# Designing a minibinder against MoaE

The binder covers a patch of MoaE, a molybdenum cofactor biosynthesis protein from Actinomycetes, where strands bearing two tryptophans and a histidine meet loops and helices. All structures and binding outcomes here are computer predictions, not measurements.

Target sequence: MPLTICLPTRQPVVLAEICLTPIDTDRFRDFVGRPDAGALLLFEGVVRNHDGDDRLVAALEYHGHPSADRILDSIAHDIVERHPTIGSIALGHRLGRLAIGDTALLCAVSAAHRESAFHACCDAVETVKRTLPVWKRQEFVDGRHEWVNST

Starting binder, 93 residues: MLKVQFDDGRTGTAELTQVGEDWLLWVTVDPVDDIEIYEGYRFRRDPDDPDTLVGDLDMTVRNIQRLPPPKRRVRVDLAEALETNLVRIEDIN

Predicted complex (target, then binder):
Amino acid sequence: MPLTICLPTRQPVVLAEICLTPIDTDRFRDFVGRPDAGALLLFEGVVRNHDGDDRLVAALEYHGHPSADRILDSIAHDIVERHPTIGSIALGHRLGRLAIGDTALLCAVSAAHRESAFHACCDAVETVKRTLPVWKRQEFVDGRHEWVNST
Amino acid sequence: MLKVQFDDGRTGTAELTQVGEDWLLWVTVDPVDDIEIYEGYRFRRDPDDPDTLVGDLDMTVRNIQRLPPPKRRVRVDLAEALETNLVRIEDIN
């Protein structure tokens, strides 16, 4: 008598996306949501109105290497390998001109327990800031532009 | 998509984009031994020869690790690059 097997519902583990329009936060949150995950963590890197030197920022431009989407996908897969206790991860990075308050970087992680989500999210965000091949250009309220030696 | 040739014989592909007075060149170096190299150059037009871009290597990524770029000042004939879709990256000493 053959054994009847009820296979679990498959869910994609990684979403990684370079966004040319405002990041759809709900889509990323919904992607990582899982019935077996008791923790869901959302991190947003948001454009602020100053650069830390008393000069007011009006906008931020991100210019990215054409391979940025492939590299972001590789980062997300590497995070899953380094953090095998998470459920899913979703990474989004915006390119183009961002206004104050826009989300530049979005990381969503689900896991059974919060510590796994915290560690994976921290690792993911730091890895993106360290390795994603983007340049950041600040537009100040007086109309001047400066490239940022950033992460 | 542009093709790239370096003085040292390396080859690759690139995108060239103007942002204000700056020109960005994003290079994917053809891999050797499965090592992936991505480079970013930031240029300005040479004030004495506006058909020439002069600038520096400003970003290096090796196998998804961003490395401090070596000091490397280069030039590109912009008019030739746009006409032929080949960017010749020439070192400046």
């Amino acid at each position: 008598m053959p054994l009847t097997i009820c296979l679990p519902t498959r869910q994609p583990v990684v979403l990684a996306e370079i966004c040319l329009t405002p990041i759809d936060t709900d889509r990323f949150r919904d992607f990582v949501g899982r019935p077996d995950a008791g923790a869901l963590l959302l991190f947003e890197g948001v454009v602020r109105n100053h650069d830390g030197d008393d000069r007011l920022v009006a906008a931020l431009e991100y210019h990215g290497h054409p391979s940025a989407d492939r590299i972001l996908d590789s980062i997300a897969h590497d995070i899953v390998e380094r953090h095998p206790t998470i459920g899913s991860i979703a990474l989004g990075h915006r390119l183009g001109r961002l206004a104050i308050g826009d989300t530049a970087l979005l990381c969503a992680v689900s896991a059974a327990h919060r510590e796994s989500a915290f560690h994976a999210c921290c690792d993911a965000v730091e890895t993106v800031k360290r390795t994603l091949p983007v340049w950041k250009r600040q537009e100040f309220v007086d109309g001047r532009h400066e490239w940022v030696n950033s992460t | 998509m542009l093709k790239v040739q370096f003085d040292d014989g390396r080859t690759g592909t690139a995108e060239l984009t103007q942002v204000g007075e700056d020109w960005l060149l994003w290079v994917t170096v053809d891999p050797v031994d499965d090592i992936e190299i991505y480079e970013g150059y930031r240029f300005r037009r040479d004030p004495d020869d506006p058909d020439t871009l002069v600038g520096d290597l400003d970003m290096t990524v090796r196998n998804i690790q961003r490395l401090p770029p070596p000091k490397r000042r280069v030039r590109v004939d912009l008019a030739e690059a746009l006409e032929t879709n080949l960017v010749r990256i020439e070192d400046i000493n």

Each round makes substitutions in the running best, initially the starting binder, and is compared with it. Substitutions always refer to the binder.

## Round 1: What does E15K+Y41F+R42Y do?

Result: The trio is predicted to destabilize the complex and is dropped. Binder position 15 still rests against target P66, position 41 still grazes target W135, and position 42 still meets target W147. These contacts do not explain the loss, and no single substitution can be blamed.

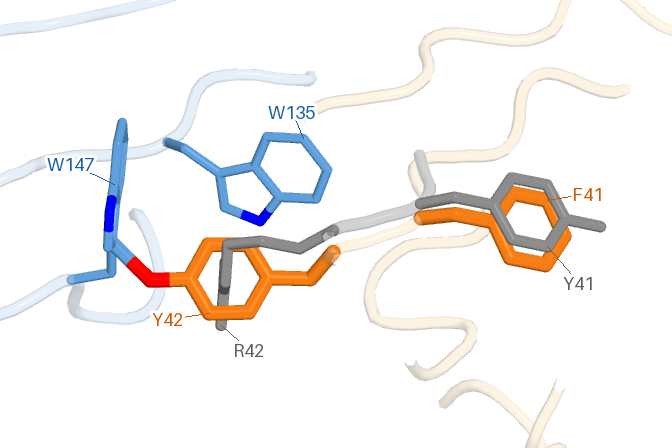
R42Y and Y41F near target W135 and W147, with old side chains gray, new ones orange and target residues blue. In every panel, a dashed line is a polar contact in that particular model; only those that persist from model to model count as bonds in the text.

## Round 2: How does E15M fare in strand 2?

Result: The variant is much less likely to bind, by the model. Binder E15 lies against target P66, but with methionine no reliable placement emerges. Both side chains offer carbon for packing, so the lost carboxylate may matter.

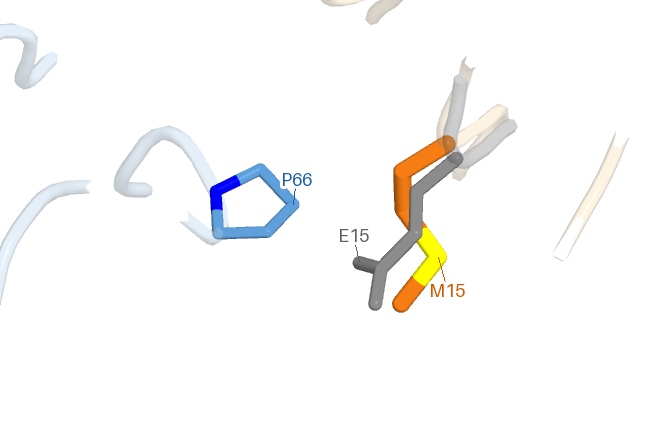
E15M near target P66, overlaid on the earlier pose.

## Round 3: What follows from V27H+I64N+R66G?

Result: Together they are predicted to destabilize the complex greatly. Beforehand, binder V27 makes a backbone hydrogen bond to target H65, while binder loop residues I64 and R66 engage target T131. The variant's position is uncertain, and the three effects cannot be separated.

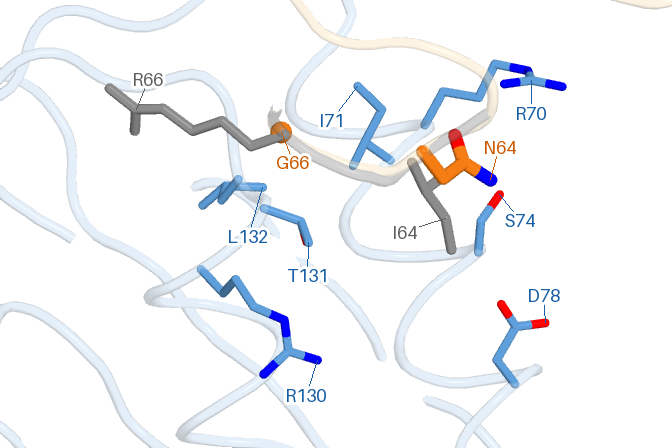
I64N and R66G near target I71, R130 and T131, overlaid on the earlier pose.

## Round 4: What happens with T17K in strand 2?

Result: Predicted stability is essentially unchanged, so the running best stays. Binder T17 has no consistent partner, whereas lysine reaches target H63 with a hydrogen bond. That bond may only repay the cost of immobilizing a flexible side chain.

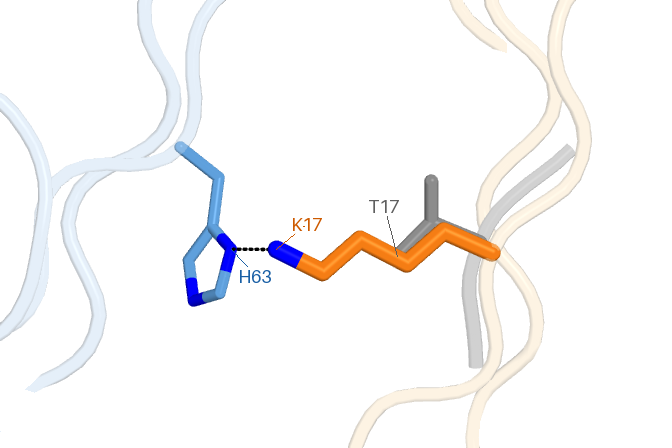
T17K beside target H63.

## Round 5: How does D22V affect strand 3?

Result: Binding becomes far less likely, by the model. Binder D22 both touches and hydrogen-bonds to target W147. Valine's side chain cannot form hydrogen bonds, which may explain why the binder no longer docks convincingly.

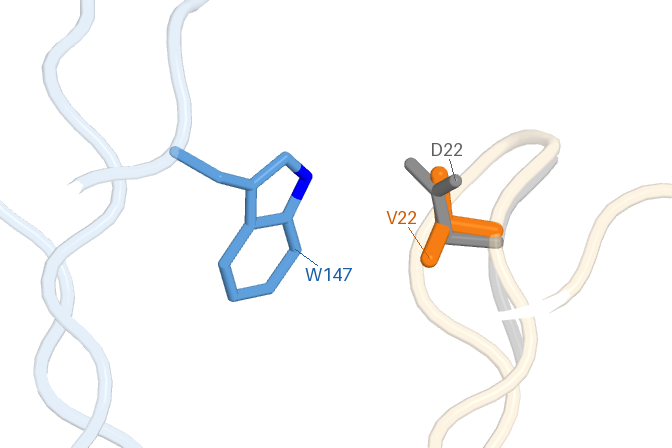
D22V beside target W147.

## Round 6: What does R42D+Q65A+R66K do?

Result: The combination is predicted to destabilize the complex severely. In the running best, binder R42 lies against target W147, and binder Q65 and R66 touch target T131, the glutamine only lightly. With no trustworthy new arrangement, the cause remains open.

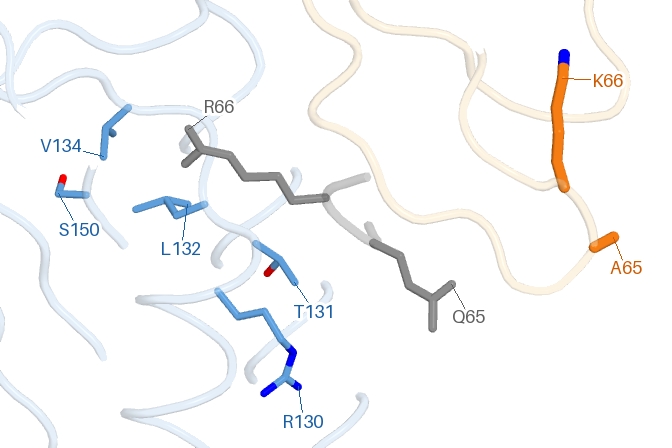
R66K and Q65A near target R130, T131 and L132, overlaid on the earlier pose.

## Round 7: What about D22L?

Result: This variant is far less likely to bind, by the model, and its placement is unreliable. Leucine is larger than valine but equally unable to replace the side-chain hydrogen bonding of binder D22, suggesting that nonpolar contact with target W147 is insufficient here.

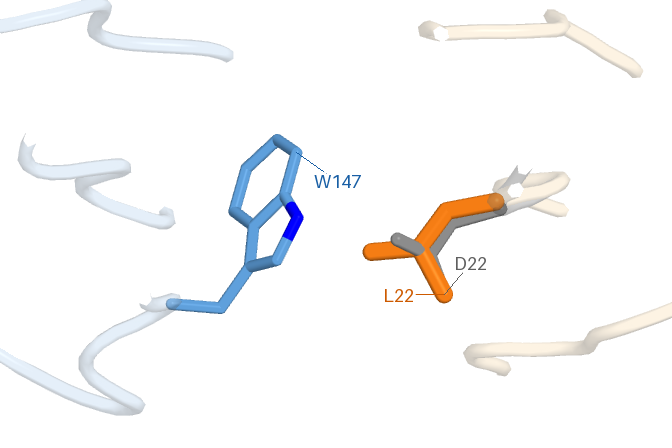
D22L beside target W147.

## Round 8: How does V27Q fare in strand 3?

Result: A large destabilization is predicted. Binder V27 bonds to target H65 through backbone, which glutamine could also supply, yet no dependable pose appears. Valine favors strands and may hold that backbone in place better than glutamine or round 3's histidine.

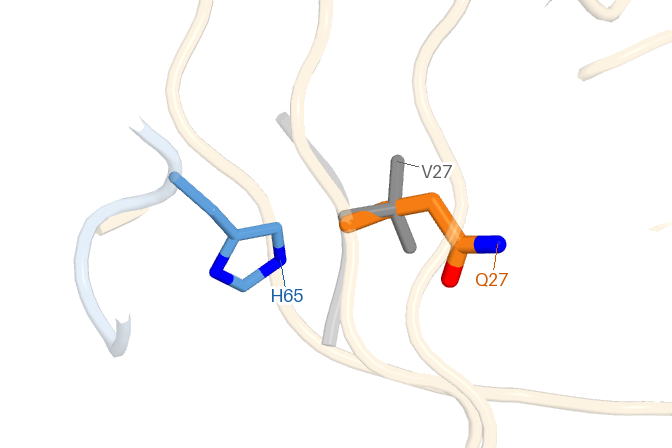
V27Q beside target H65.

## Round 9: What does T28N change?

Result: The substitution is predicted to destabilize the complex and is set aside. Binder T28, in strand 3, only brushes target H65, while asparagine hydrogen-bonds to target H65 and S67. The added bonds do not explain the decline; losing threonine's preference for strands might.

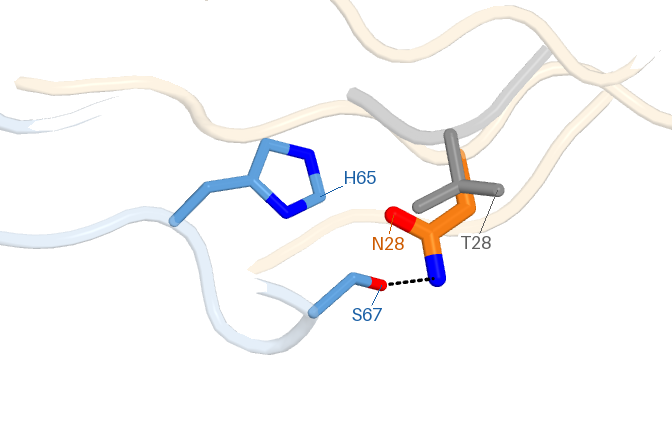
T28N beside target H65 and S67.

## Round 10: What comes of D22E?

Result: D22E is predicted to stabilize the complex and enters the running best. Glutamate keeps the hydrogen bond and contact with target W147, and binder R42 now also reaches target W135. Given the valine and leucine results, the carboxylate seems important, and the extra methylene may position it better.

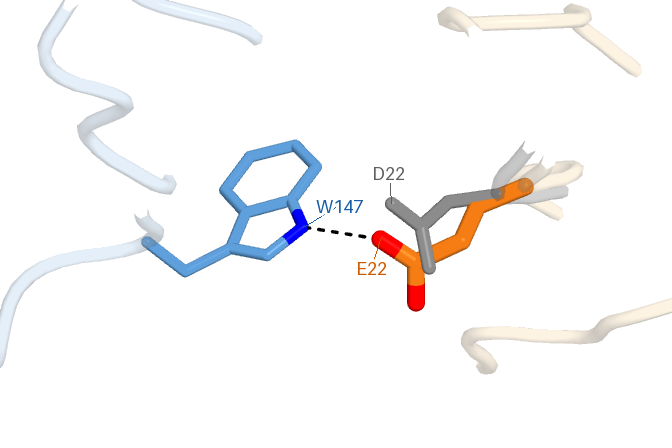
D22E beside target W147.

## Round 11: How does V19H affect strand 2?

Result: By the model, the variant is much less likely to bind. Binder V19 nestles among target H63, R137 and W147. Histidine, larger and more polar, may not fit there, though the pose is too uncertain to show this.

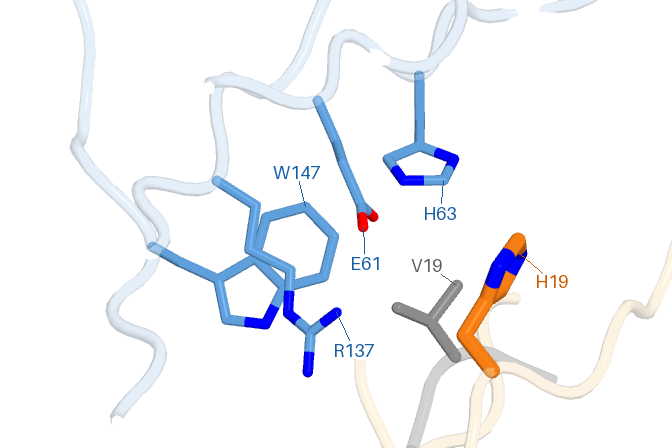
V19H among target E61, H63, R137 and W147.

## Round 12: What does R42I do in strand 4?

Result: Binding is less likely, by the model, so arginine stays. Isoleucine still meets target W135 and W147. Binder E22 gains a hydrogen bond to target H145, and binder W26 trades target H63 for P133 and V134. The loss may reflect the missing positive charge, which can interact favorably with aromatic rings.

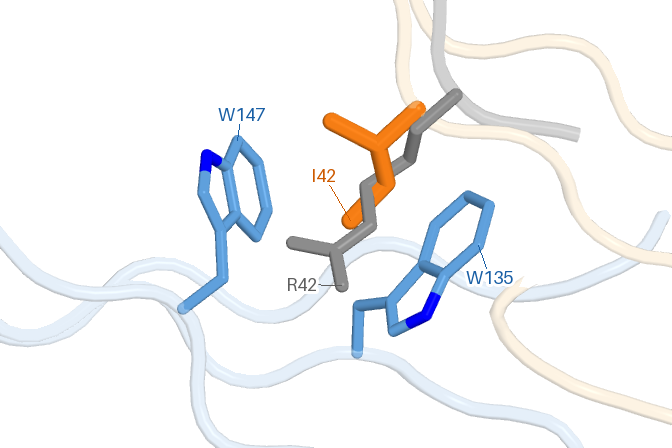
R42I beside target W135 and W147.

## Round 13: What happens with E15D?

Result: The model predicts that it destabilizes the complex. Aspartate keeps both the charge and the contact with target P66, so these alone are not enough. Considering methionine too, binder position 15 may need glutamate's length and charge together.

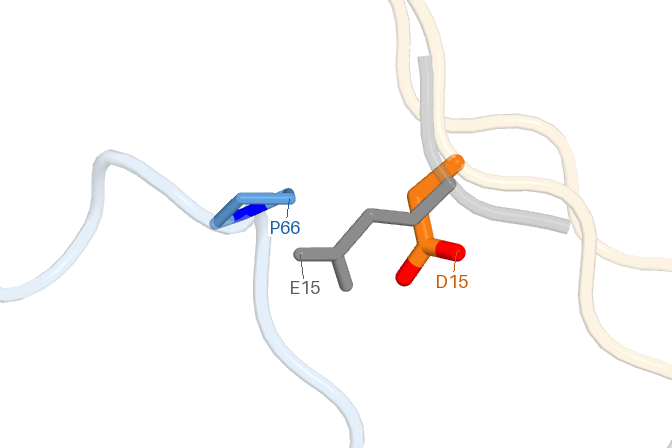
E15D beside target P66.

## Round 14: How does Y38L fare in strand 4?

Result: The variant is more likely to bind, by the model, and becomes the running best. Leucine retains tyrosine's contacts with target H65, S67 and I71 but gives up a hydrogen bond to target R70. That bond appears dispensable, and a smaller nonpolar side chain may fit better.

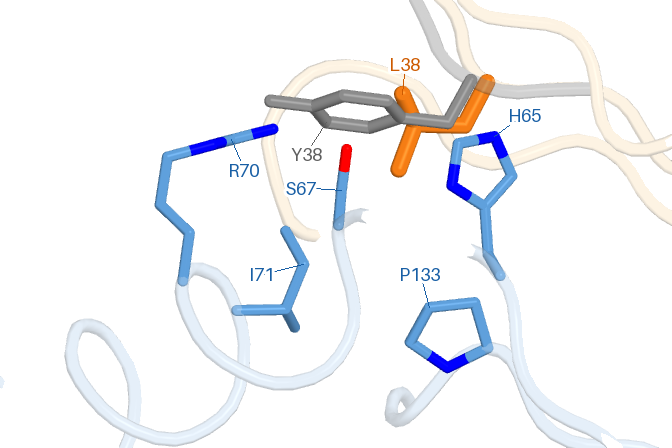
Y38L among target H65, S67, R70 and I71.

## Round 15: What follows from E21D+R42K+I64T?

Result: The set is predicted to stabilize the complex, and all three are carried forward. Binder loop position 21 has no lasting target contact either way. Binder K42 keeps a positive charge against target W135 and W147. Binder I64 by now touches target I71 and S74, and threonine keeps only I71. Binder V19 also loses target W147, and binder W26 loses target H63. These contacts do not explain the gain, and no substitution earns individual credit.

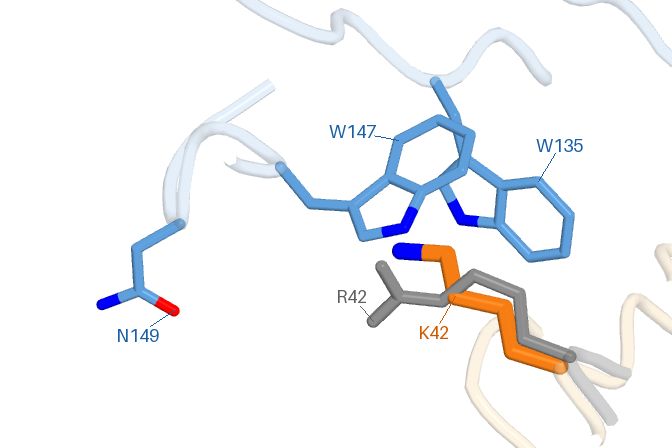
R42K near target W135, W147 and N149.

## Round 16: What does E39K do in strand 4?

Result: The complex is predicted to be strongly destabilized, with no well-defined pose. Binder E39 only skims target H65, so direct contact explains little. Reversing the charge may disturb the binder's fold or its wider electrostatic match.

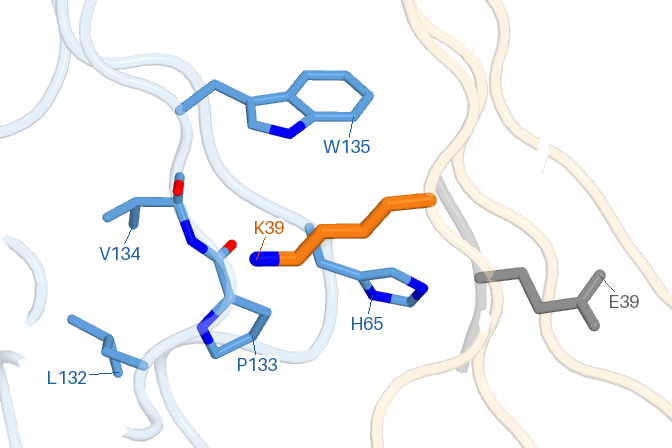
E39K near target H65, P133 and W135, overlaid on the earlier pose.

## Round 17: How does M59N affect strand 5?

Result: M59N makes binding far less likely, by the model. Binder M59 spans target P133, V134 and W135, whereas asparagine reaches only W135. Binder W26 picks up target P133 and V134, and binder V61 picks up P133, apparently without compensating. This hydrophobic stretch seems to need a long nonpolar partner.

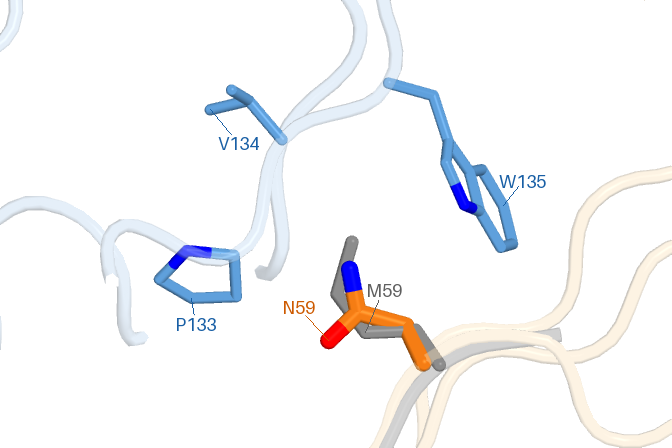
M59N beside target P133, V134 and W135.

## Round 18: What comes of R66I?

Result: Binding is about equally likely, by the model, and the running best is retained. Binder R66, in a loop, touches target R130 and T131 and hydrogen-bonds to the backbone of target L132. Isoleucine keeps only T131. Binder L38 also loses target S67 and I71, and binder M59 loses target V134. The contacts do not explain why these losses cost so little.

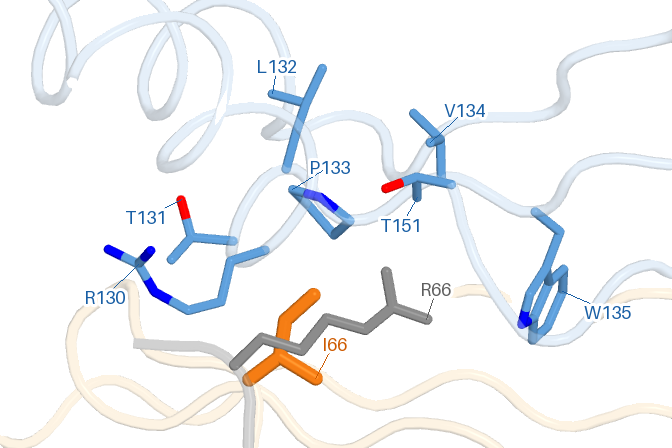
R66I near target R130, T131 and L132.

## The best design

The overall best comes from round 15 and carries E21D+D22E+Y38L+R42K+I64T. It has a confidently modelled interface and is predicted to be far more likely to bind than the starting binder.

Final sequence: MLKVQFDDGRTGTAELTQVGDEWLLWVTVDPVDDIEILEGYKFRRDPDDPDTLVGDLDMTVRNTQRLPPPKRRVRVDLAEALETNLVRIEDIN

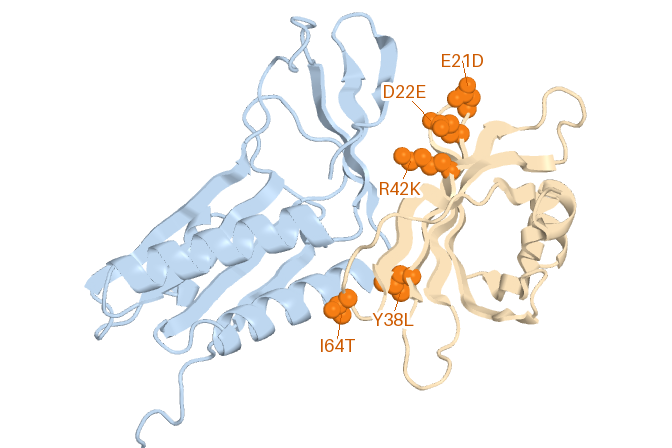
The final complex, with the target pale blue, the binder pale orange and side chains that differ from the start as orange spheres.

## What this target wants

Around target W135 and W147, the predictions favor a carboxylate at binder position 22, preferably glutamate, and a long positive side chain at 42. They favor compact valine at binder 19 against target H63 and R137, and methionine at binder 59 across target P133 to W135.

Along target H65 to I71, they favor binder E15, the strand-forming V27 and T28, and leucine over tyrosine at 38. Binder L24, W26 and D58 also engage target W135, and binder E36 forms a salt bridge with target R70, but these positions are untested. Binder positions 17 and 66 each tolerate the one substitution tried alone.

The predictions argue against nonpolar residues at binder 22, larger polar ones at 19 or 27, a short polar one at 59, and charge reversal at 39. Extra hydrogen bonds alone bring no predicted gain at 17 or 28.